Nanobody design against a Lupinus knottin

How can a binder cover a small protein's exposed hydrocarbon while accommodating the polar groups and charges mixed in with it? That is the chemical problem at this site, on a scorpion-toxin-type knottin from Lupinus. Every structure and effect on binding described here is predicted by computation, not measured.

Target sequence: MAEAFVKKMTLFIVVTLLVWKIQPAECNALNYPLSPCSQPDCMDNCKRILRELYIIGFCANISSCICIYI

Starting nanobody: QVQLQESGGGLVQPGGSLTLSCAASGYTEPPIFLGWFRQAPGKENEGVAAILTNNGITTYADSVKGRFTISRDNAKDTVYLRMNSLKPEDTAIYYCASLHYDYDTGKYYIYWGQGTQVTVSS

The two are predicted to dock like this:
């Protein structure tokens, strides 16, 4: 209750003071095991799993695909 | 703080070419990727092209493969999107984006530029 009010007020102040949309967005990450990991395969799997939430997929190593979403 | 500034947008005829630039600054660790997204009126945001900074691997949306080329300055502060054979459906606001990992928080953050308009019309 009080947390939601404070969060809304903080966001409102930031939005009203900034005419420009210059804000970072915290992203979520999924570790999708994929061996061997190739960039095209990683991206295809991330798109399939996350659909419209998908931002990008990248291989962290030969056996791990990281899917980024918001 | 990370800042991204796009430039190079404009009005061009079908079949024409444009090169977009993105100046990136305000970071101490290299981003994971630098890339371009676009949003046309009434459509969802779409990834267009990206370059992974650690190995230089590039990726493209299927709709732009063979027509668009992403490249990065060797000094690594600027990325470019060369767009050839432009079509009316390429009309959109193009946003530069960077993905960063923050070792202190253990979280990923994506930063967006303000966008540059590309209009392909007779």
């Amino acid at each position: 209750m009080a947390e939601a009010f404070v969060k809304k007020m903080t966001l409102f102040i930031v939005v009203t003071l900034l005419v420009w949309k210059i804000q970072p967005a915290e992203c979520n990450a999924l570790n999708y095991p994929l061996s061997p990991c190739s960039q095209p395969d990683c991206m295809d799997n991330c798109k399939r799993i996350l659909r419209e939430l998908y931002i990008i997929g990248f291989c962290a190593n030969i056996s791990s695909c990281i899917c980024i979403y918001i | 703080q990370v800042q991204l500034q796009e430039s190079g947008g404009g009005l061009v005829q079908p079949g024409g070419s444009l090169t977009l630039s993105c100046a990136a600054s305000g970071y101490t660790e290299p981003p994971i990727f630098l890339g371009w997204f676009r949003q046309a009126p009434g459509k969802e945001n779409e990834g267009v092209a990206a370059i992974l900074t650690n190995n230089g691997i590039t990726t493209y949306a299927d709709s732009v493969k063979g027509r668009f080329t992403i490249s990065r300055d060797n000094a690594k502060d600027t990325v470019y999107l060369r767009m050839n054979s432009l079509k009316p459906e390429d009309t959109a606001i193009y946003y530069c984006a960077s993905l960063h990992y923050d070792y202190d928080t253990g979280k990923y953050y994506i930063y967006w530029g303000q966008g540059t308009q590309v209009t392909v019309s007779s």

Nanobody numbering is sequential along the chain. All changes are in the nanobody, and each design is built on and compared with the running best, initially the starting sequence.

1. Problem: What comes of changing Leu99 to Glu and Ile110 to Leu in CDR3? Solution: The pair is computed to be unfavorable, with no reliable binding pose. Originally, Leu99 rests on target Ile68, while Ile110 touches target Ala25 and Cys27. A charge beside Ile68 may be costly, but neither change is tested alone here.

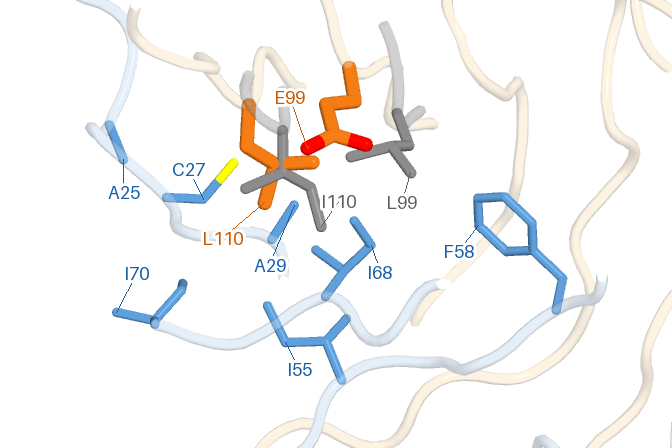
Leu99 to Glu and Ile110 to Leu near target Ala25, Cys27 and Ile68, with old side chains gray, new ones orange and target residues blue. Dashes in these pictures mark polar contacts in a single prediction; some don't hold up in repeat predictions, and the text doesn't count them.

2. Problem: How does Tyr109 to Phe in CDR3 fare? Solution: It is computed to be neutral and is not kept. Phe holds the contact with target Glu26 and adds target Pro24, suggesting that the hydroxyl is dispensable.

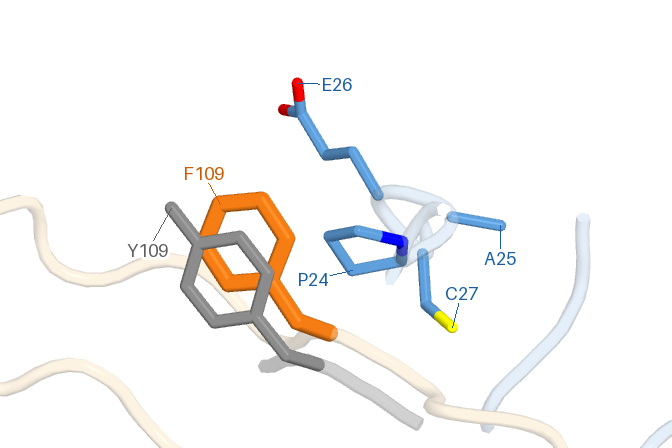
Tyr109 to Phe beside target Pro24 and Glu26.

3. Problem: What about Tyr108 to Phe with Tyr111 to Phe, both in CDR3? Solution: Little difference is expected, so the running best stands. Either ring at 108 covers target Ala29, Phe58 and Ile68, with a backbone hydrogen bond to target Cys27. Position 111 stays on target Pro24.

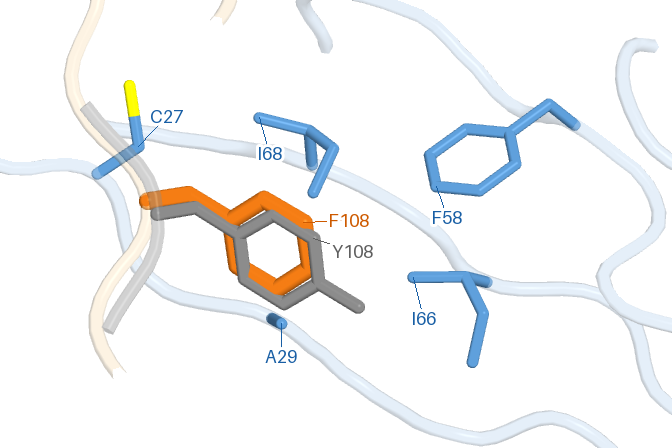
Tyr108 to Phe among target Cys27, Ala29, Phe58 and Ile68.

4. Problem: What happens with Ile32 to Phe in CDR1 and Tyr108 to Asp? Solution: Together they are expected to hurt, and the binding pose becomes uncertain. Both original residues lie against target Phe58. Crowding at 32 or a charge on this nonpolar patch could be responsible.

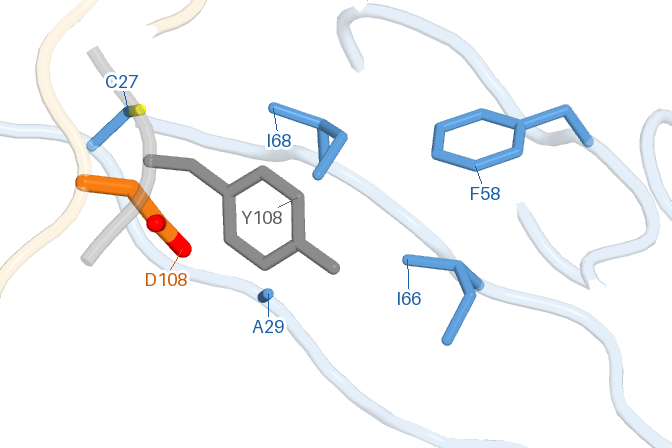
Tyr108 to Asp near target Ala29, Phe58 and Ile68.

5. Problem: And Ile32 to Tyr alone? Solution: This is computed to be unfavorable, leaving no dependable pose. The space Ile occupies against target Phe58 may be too tight for an aromatic ring.

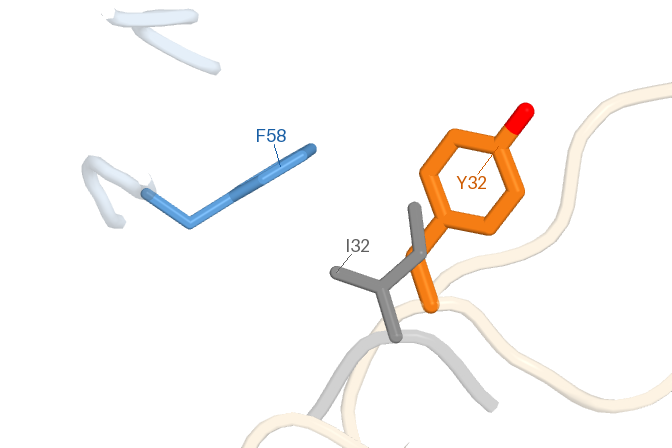
Ile32 to Tyr beside target Phe58.

6. Problem: How does Thr59 to Gln in CDR2 combine with Tyr111 to Val? Solution: The computed outcome is neutral, and neither is kept. Where Thr packed against target Gln39, Gln hydrogen-bonds to it and to the target's Gly57 backbone. Val still touches target Pro24. However, binder Lys107 loses its salt bridge to target Glu26, perhaps offsetting the gains.

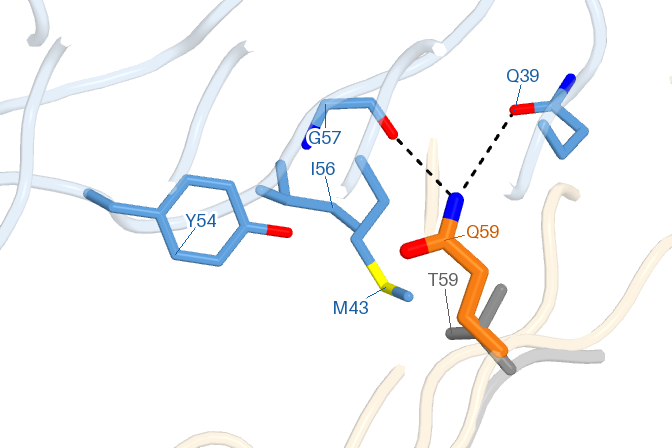
Thr59 to Gln near target Gln39, Met43 and Gly57.

7. Problem: What does Ile110 to Leu do by itself? Solution: It is expected to help and becomes the running best. Leu keeps the backbone hydrogen bond to target Ala25 but gives up packing on Ala25 and Cys27. Binder Trp112 now touches Ala25 and forms a backbone hydrogen bond with target Gln23, so the shifted branch may let this segment settle differently. That points to Glu99 as the liability in design 1.

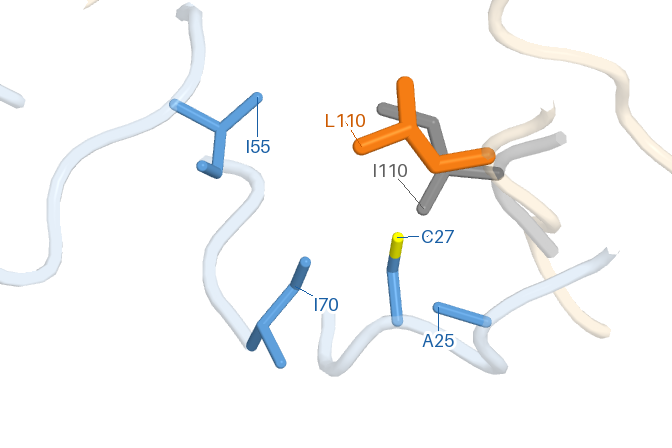
Ile110 to Leu near target Ala25 and Cys27.

8. Problem: What is the effect of Tyr111 to Thr? Solution: The change is computed to be unfavorable. Thr hardly reaches target Pro24, which Tyr, Phe and Val all contact. Since Val is similar in size to Thr, nonpolar surface may matter more than bulk.

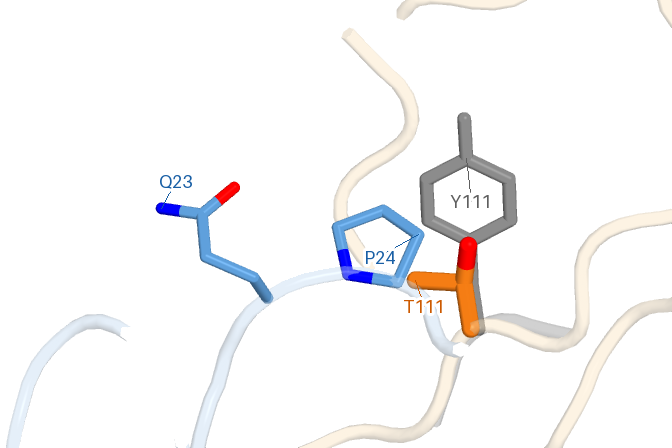
Tyr111 to Thr beside target Gln23 and Pro24.

9. Problem: What follows from Phe33 to Ala in CDR1? Solution: This design is computed to be favorable and is carried forward. Ala nearly loses the ring's contact with target Ile56, but binder Leu52 gains that residue, and binder Leu52 and Ile57 both reach target Met43. Removing bulk plausibly lets CDR2 move closer.

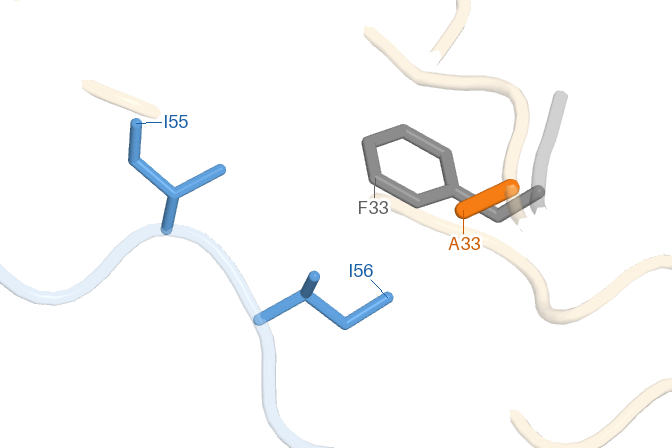
Phe33 to Ala near target Ile55 and Ile56.

10. Problem: How does Tyr109 to Glu compare? Solution: It is expected to hurt badly, and no convincing pose emerges. Tyr lies against target Pro24 and Glu26. The replacement removes the ring and probably brings two negative charges together.

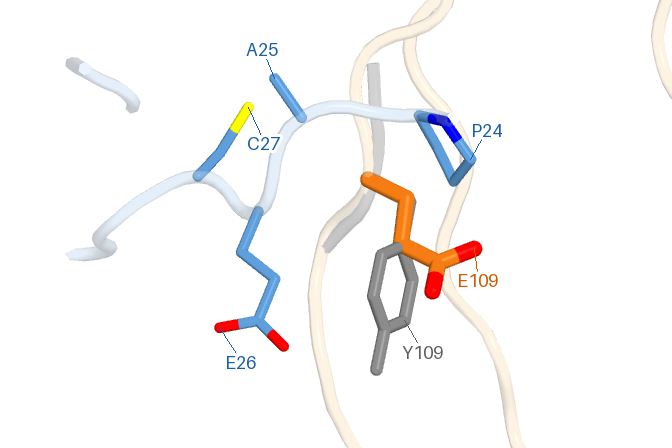
Tyr109 to Glu beside target Pro24 and Glu26.

11. Problem: What results from Asn55 to Leu in CDR2 with Tyr108 to Thr? Solution: The combination is computed to be strongly unfavorable, without a reliable pose. Asn55 only grazes target Gln39, whereas Tyr108 covers target Ala29, Phe58 and Ile68. Losing the ring is the likelier cause, though it is not isolated.

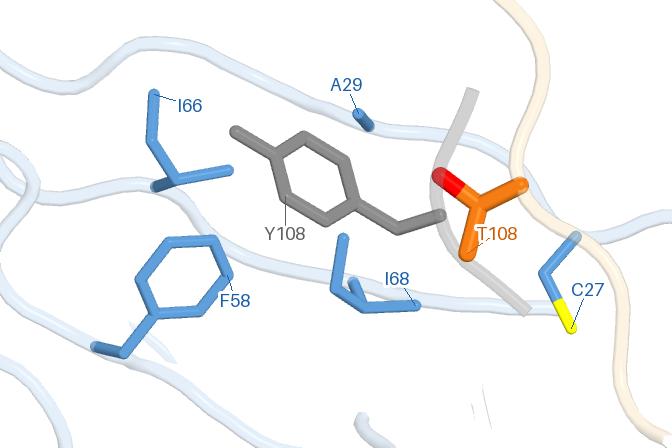
Tyr108 to Thr near target Ala29, Phe58 and Ile68.

12. Problem: What about Ile57 to Tyr and Thr59 to Ile in CDR2? Solution: The pair is expected to help, giving a new running best. Tyr keeps target Gln39 and trades Met43 for Pro40. Ile retains target Met43 and Ile56 but loses the hydrogen bond Thr makes to target Tyr54 in the preceding best. Ring packing on proline may outweigh the losses, although credit cannot be divided.

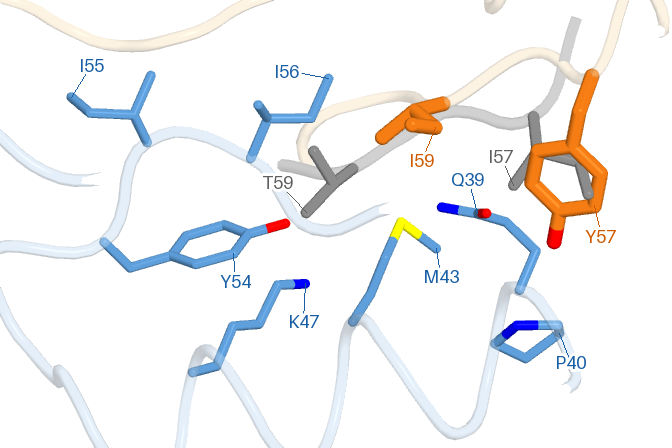
Ile57 to Tyr and Thr59 to Ile near target Gln39, Pro40, Met43 and Ile56.

13. Problem: How does Tyr57 to Lys turn out? Solution: It is computed to be highly unfavorable. Lys loses target Pro40 and scarcely meets target Gln39, which binder Leu52 also releases. A flexible, charged chain seems a poor cover for this helix surface.

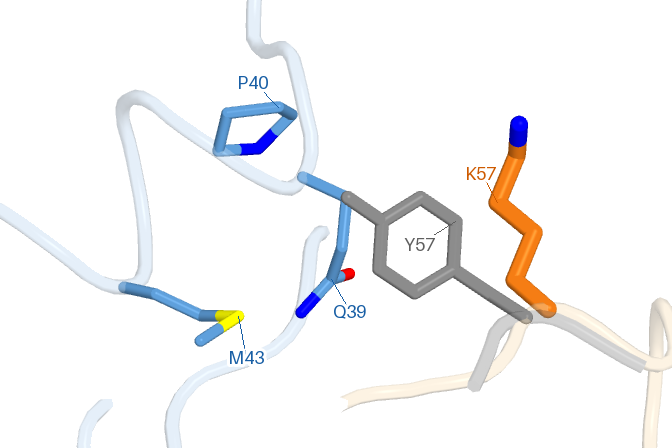
Tyr57 to Lys beside target Gln39, Pro40 and Met43.

14. Problem: What comes of Leu52 to Gly in CDR2 with Leu99 to Pro? Solution: These changes are expected to hurt greatly, leaving the pose unresolved. Leu52 touches target Gln39 and Phe58, and Leu99 touches target Ile68. Lost packing or a disturbed backbone at either position could explain this.

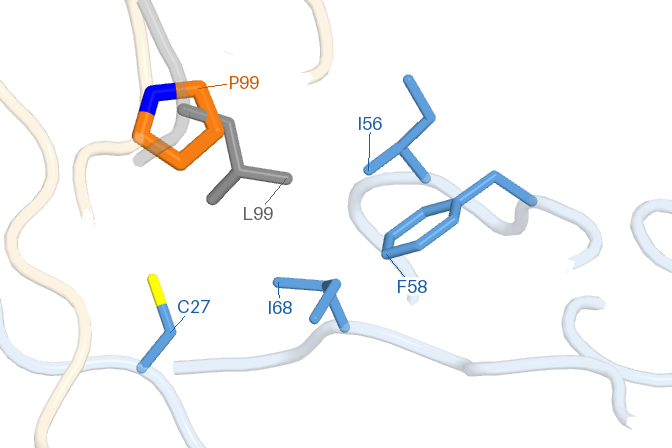
Leu99 to Pro, laid onto the earlier design's pose, near target Phe58 and Ile68.

15. Problem: What happens with Asn54 to Gln and Ile59 to Thr in CDR2? Solution: The design is computed to be favorable and takes over as the running best. Neither Asn54 nor Gln54 makes lasting target contact. Thr keeps target Met43 but drops Ile56, while binder Leu52 and Tyr57 gain Met43. The smaller residue may make room for its neighbors, though Gln54 could contribute indirectly.

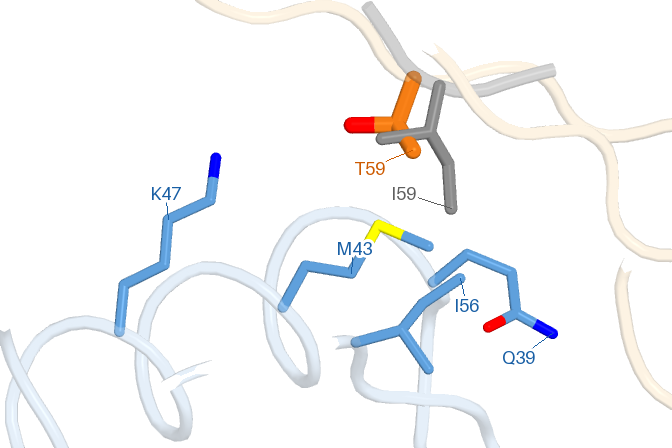
Ile59 to Thr near target Met43 and Ile56.

16. Problem: What does Tyr108 to Phe do on its own? Solution: It is expected to make little difference, so Tyr stays. Both rings cover target Ala29, Phe58, Ile66 and Ile68, and the backbone bond to target Cys27 persists. The hydroxyl apparently adds little.

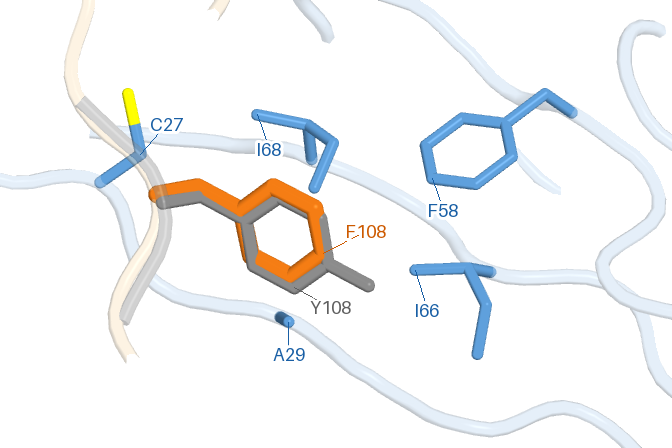
Tyr108 to Phe among target Ala29, Phe58, Ile66 and Ile68.

17. Problem: What is the effect of Leu52 to Tyr? Solution: This is computed to be unfavorable. Tyr keeps target Phe58 and hydrogen-bonds to the target's Cys59 backbone, but loses Leu's contacts with target Gln39, Met43 and Ile56. The new bond seems not to repay the lost packing.

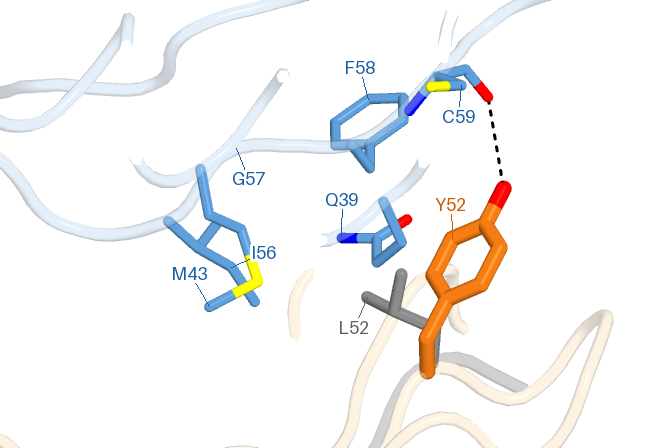
Leu52 to Tyr near target Met43, Ile56, Phe58 and Cys59.

18. Problem: How do Tyr57 to Asn and, in CDR3, Lys107 to His fare? Solution: They are expected to hurt severely. Asn retains target Gln39 but loses Pro40 and Met43, while His replaces the salt bridge to target Glu26 with a hydrogen bond. Either loss could matter.

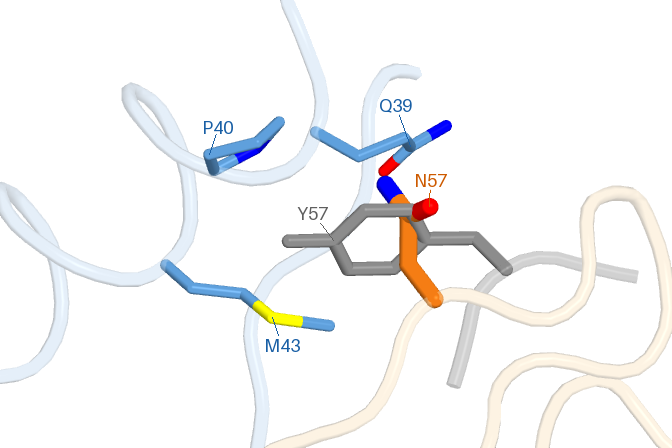
Tyr57 to Asn beside target Gln39, Pro40 and Met43.

19. Problem: What follows from Tyr108 to Arg with Tyr109 to Phe? Solution: The pair is computed to be very unfavorable. Arg keeps the backbone bond to target Cys27 and touches target Ile68, but abandons Ala29, Phe58 and Ile66. Phe109 preserves its position's contacts and is neutral in design 2, so Arg is the probable cause.

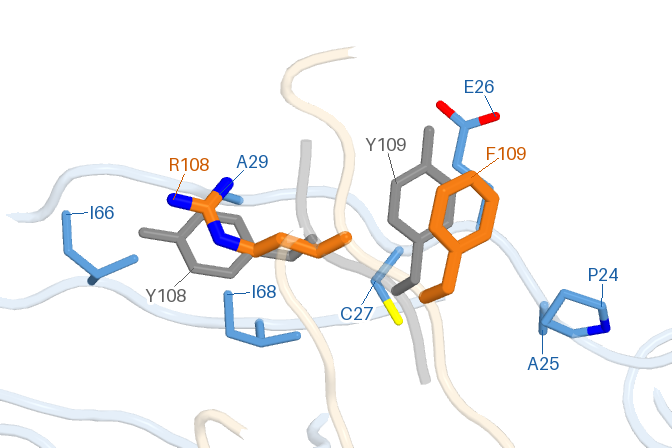
Tyr108 to Arg and Tyr109 to Phe near target Pro24, Glu26, Ala29 and Ile68.

The overall best is design 15, computed to be far more favorable than the start, with a confidently predicted interface. Its net changes are Phe33 to Ala, Asn54 to Gln, Ile57 to Tyr and Ile110 to Leu.

Final nanobody: QVQLQESGGGLVQPGGSLTLSCAASGYTEPPIALGWFRQAPGKENEGVAAILTQNGYTTYADSVKGRFTISRDNAKDTVYLRMNSLKPEDTAIYYCASLHYDYDTGKYYLYWGQGTQVTVSS

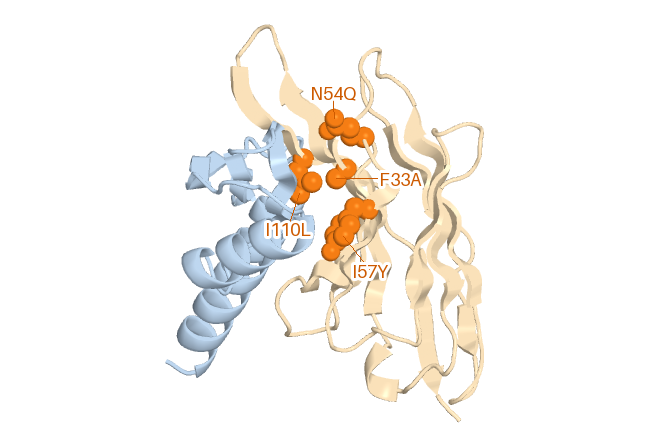
The final complex, with the target pale blue, the binder pale orange and side chains differing from the start as orange spheres.

What does this target want? The predictions favor Tyr or Phe at binder position 108, covering target Ala29, Phe58, Ile66 and Ile68, flanked by aliphatic Ile32 and Leu99. In CDR2 they favor Leu52 bridging the target's helix and strand, Tyr57 over target Gln39, Pro40 and Met43, and compact Thr59, with Ala33 leaving room nearby.

Along the target's loop, the favored arrangement has binder Lys107 paired with target Glu26, a ring at 109, nonpolar surface at 111 against target Pro24, and Leu110. Backbone hydrogen bonds from binder positions 108, 110 and 112 line this edge. The predictions argue against aromatic bulk at 32, 33 or 52, an acid at 109, and charged or small polar residues at 57 or 108. Charge or proline at 99 is also suspect, though tested only in pairs.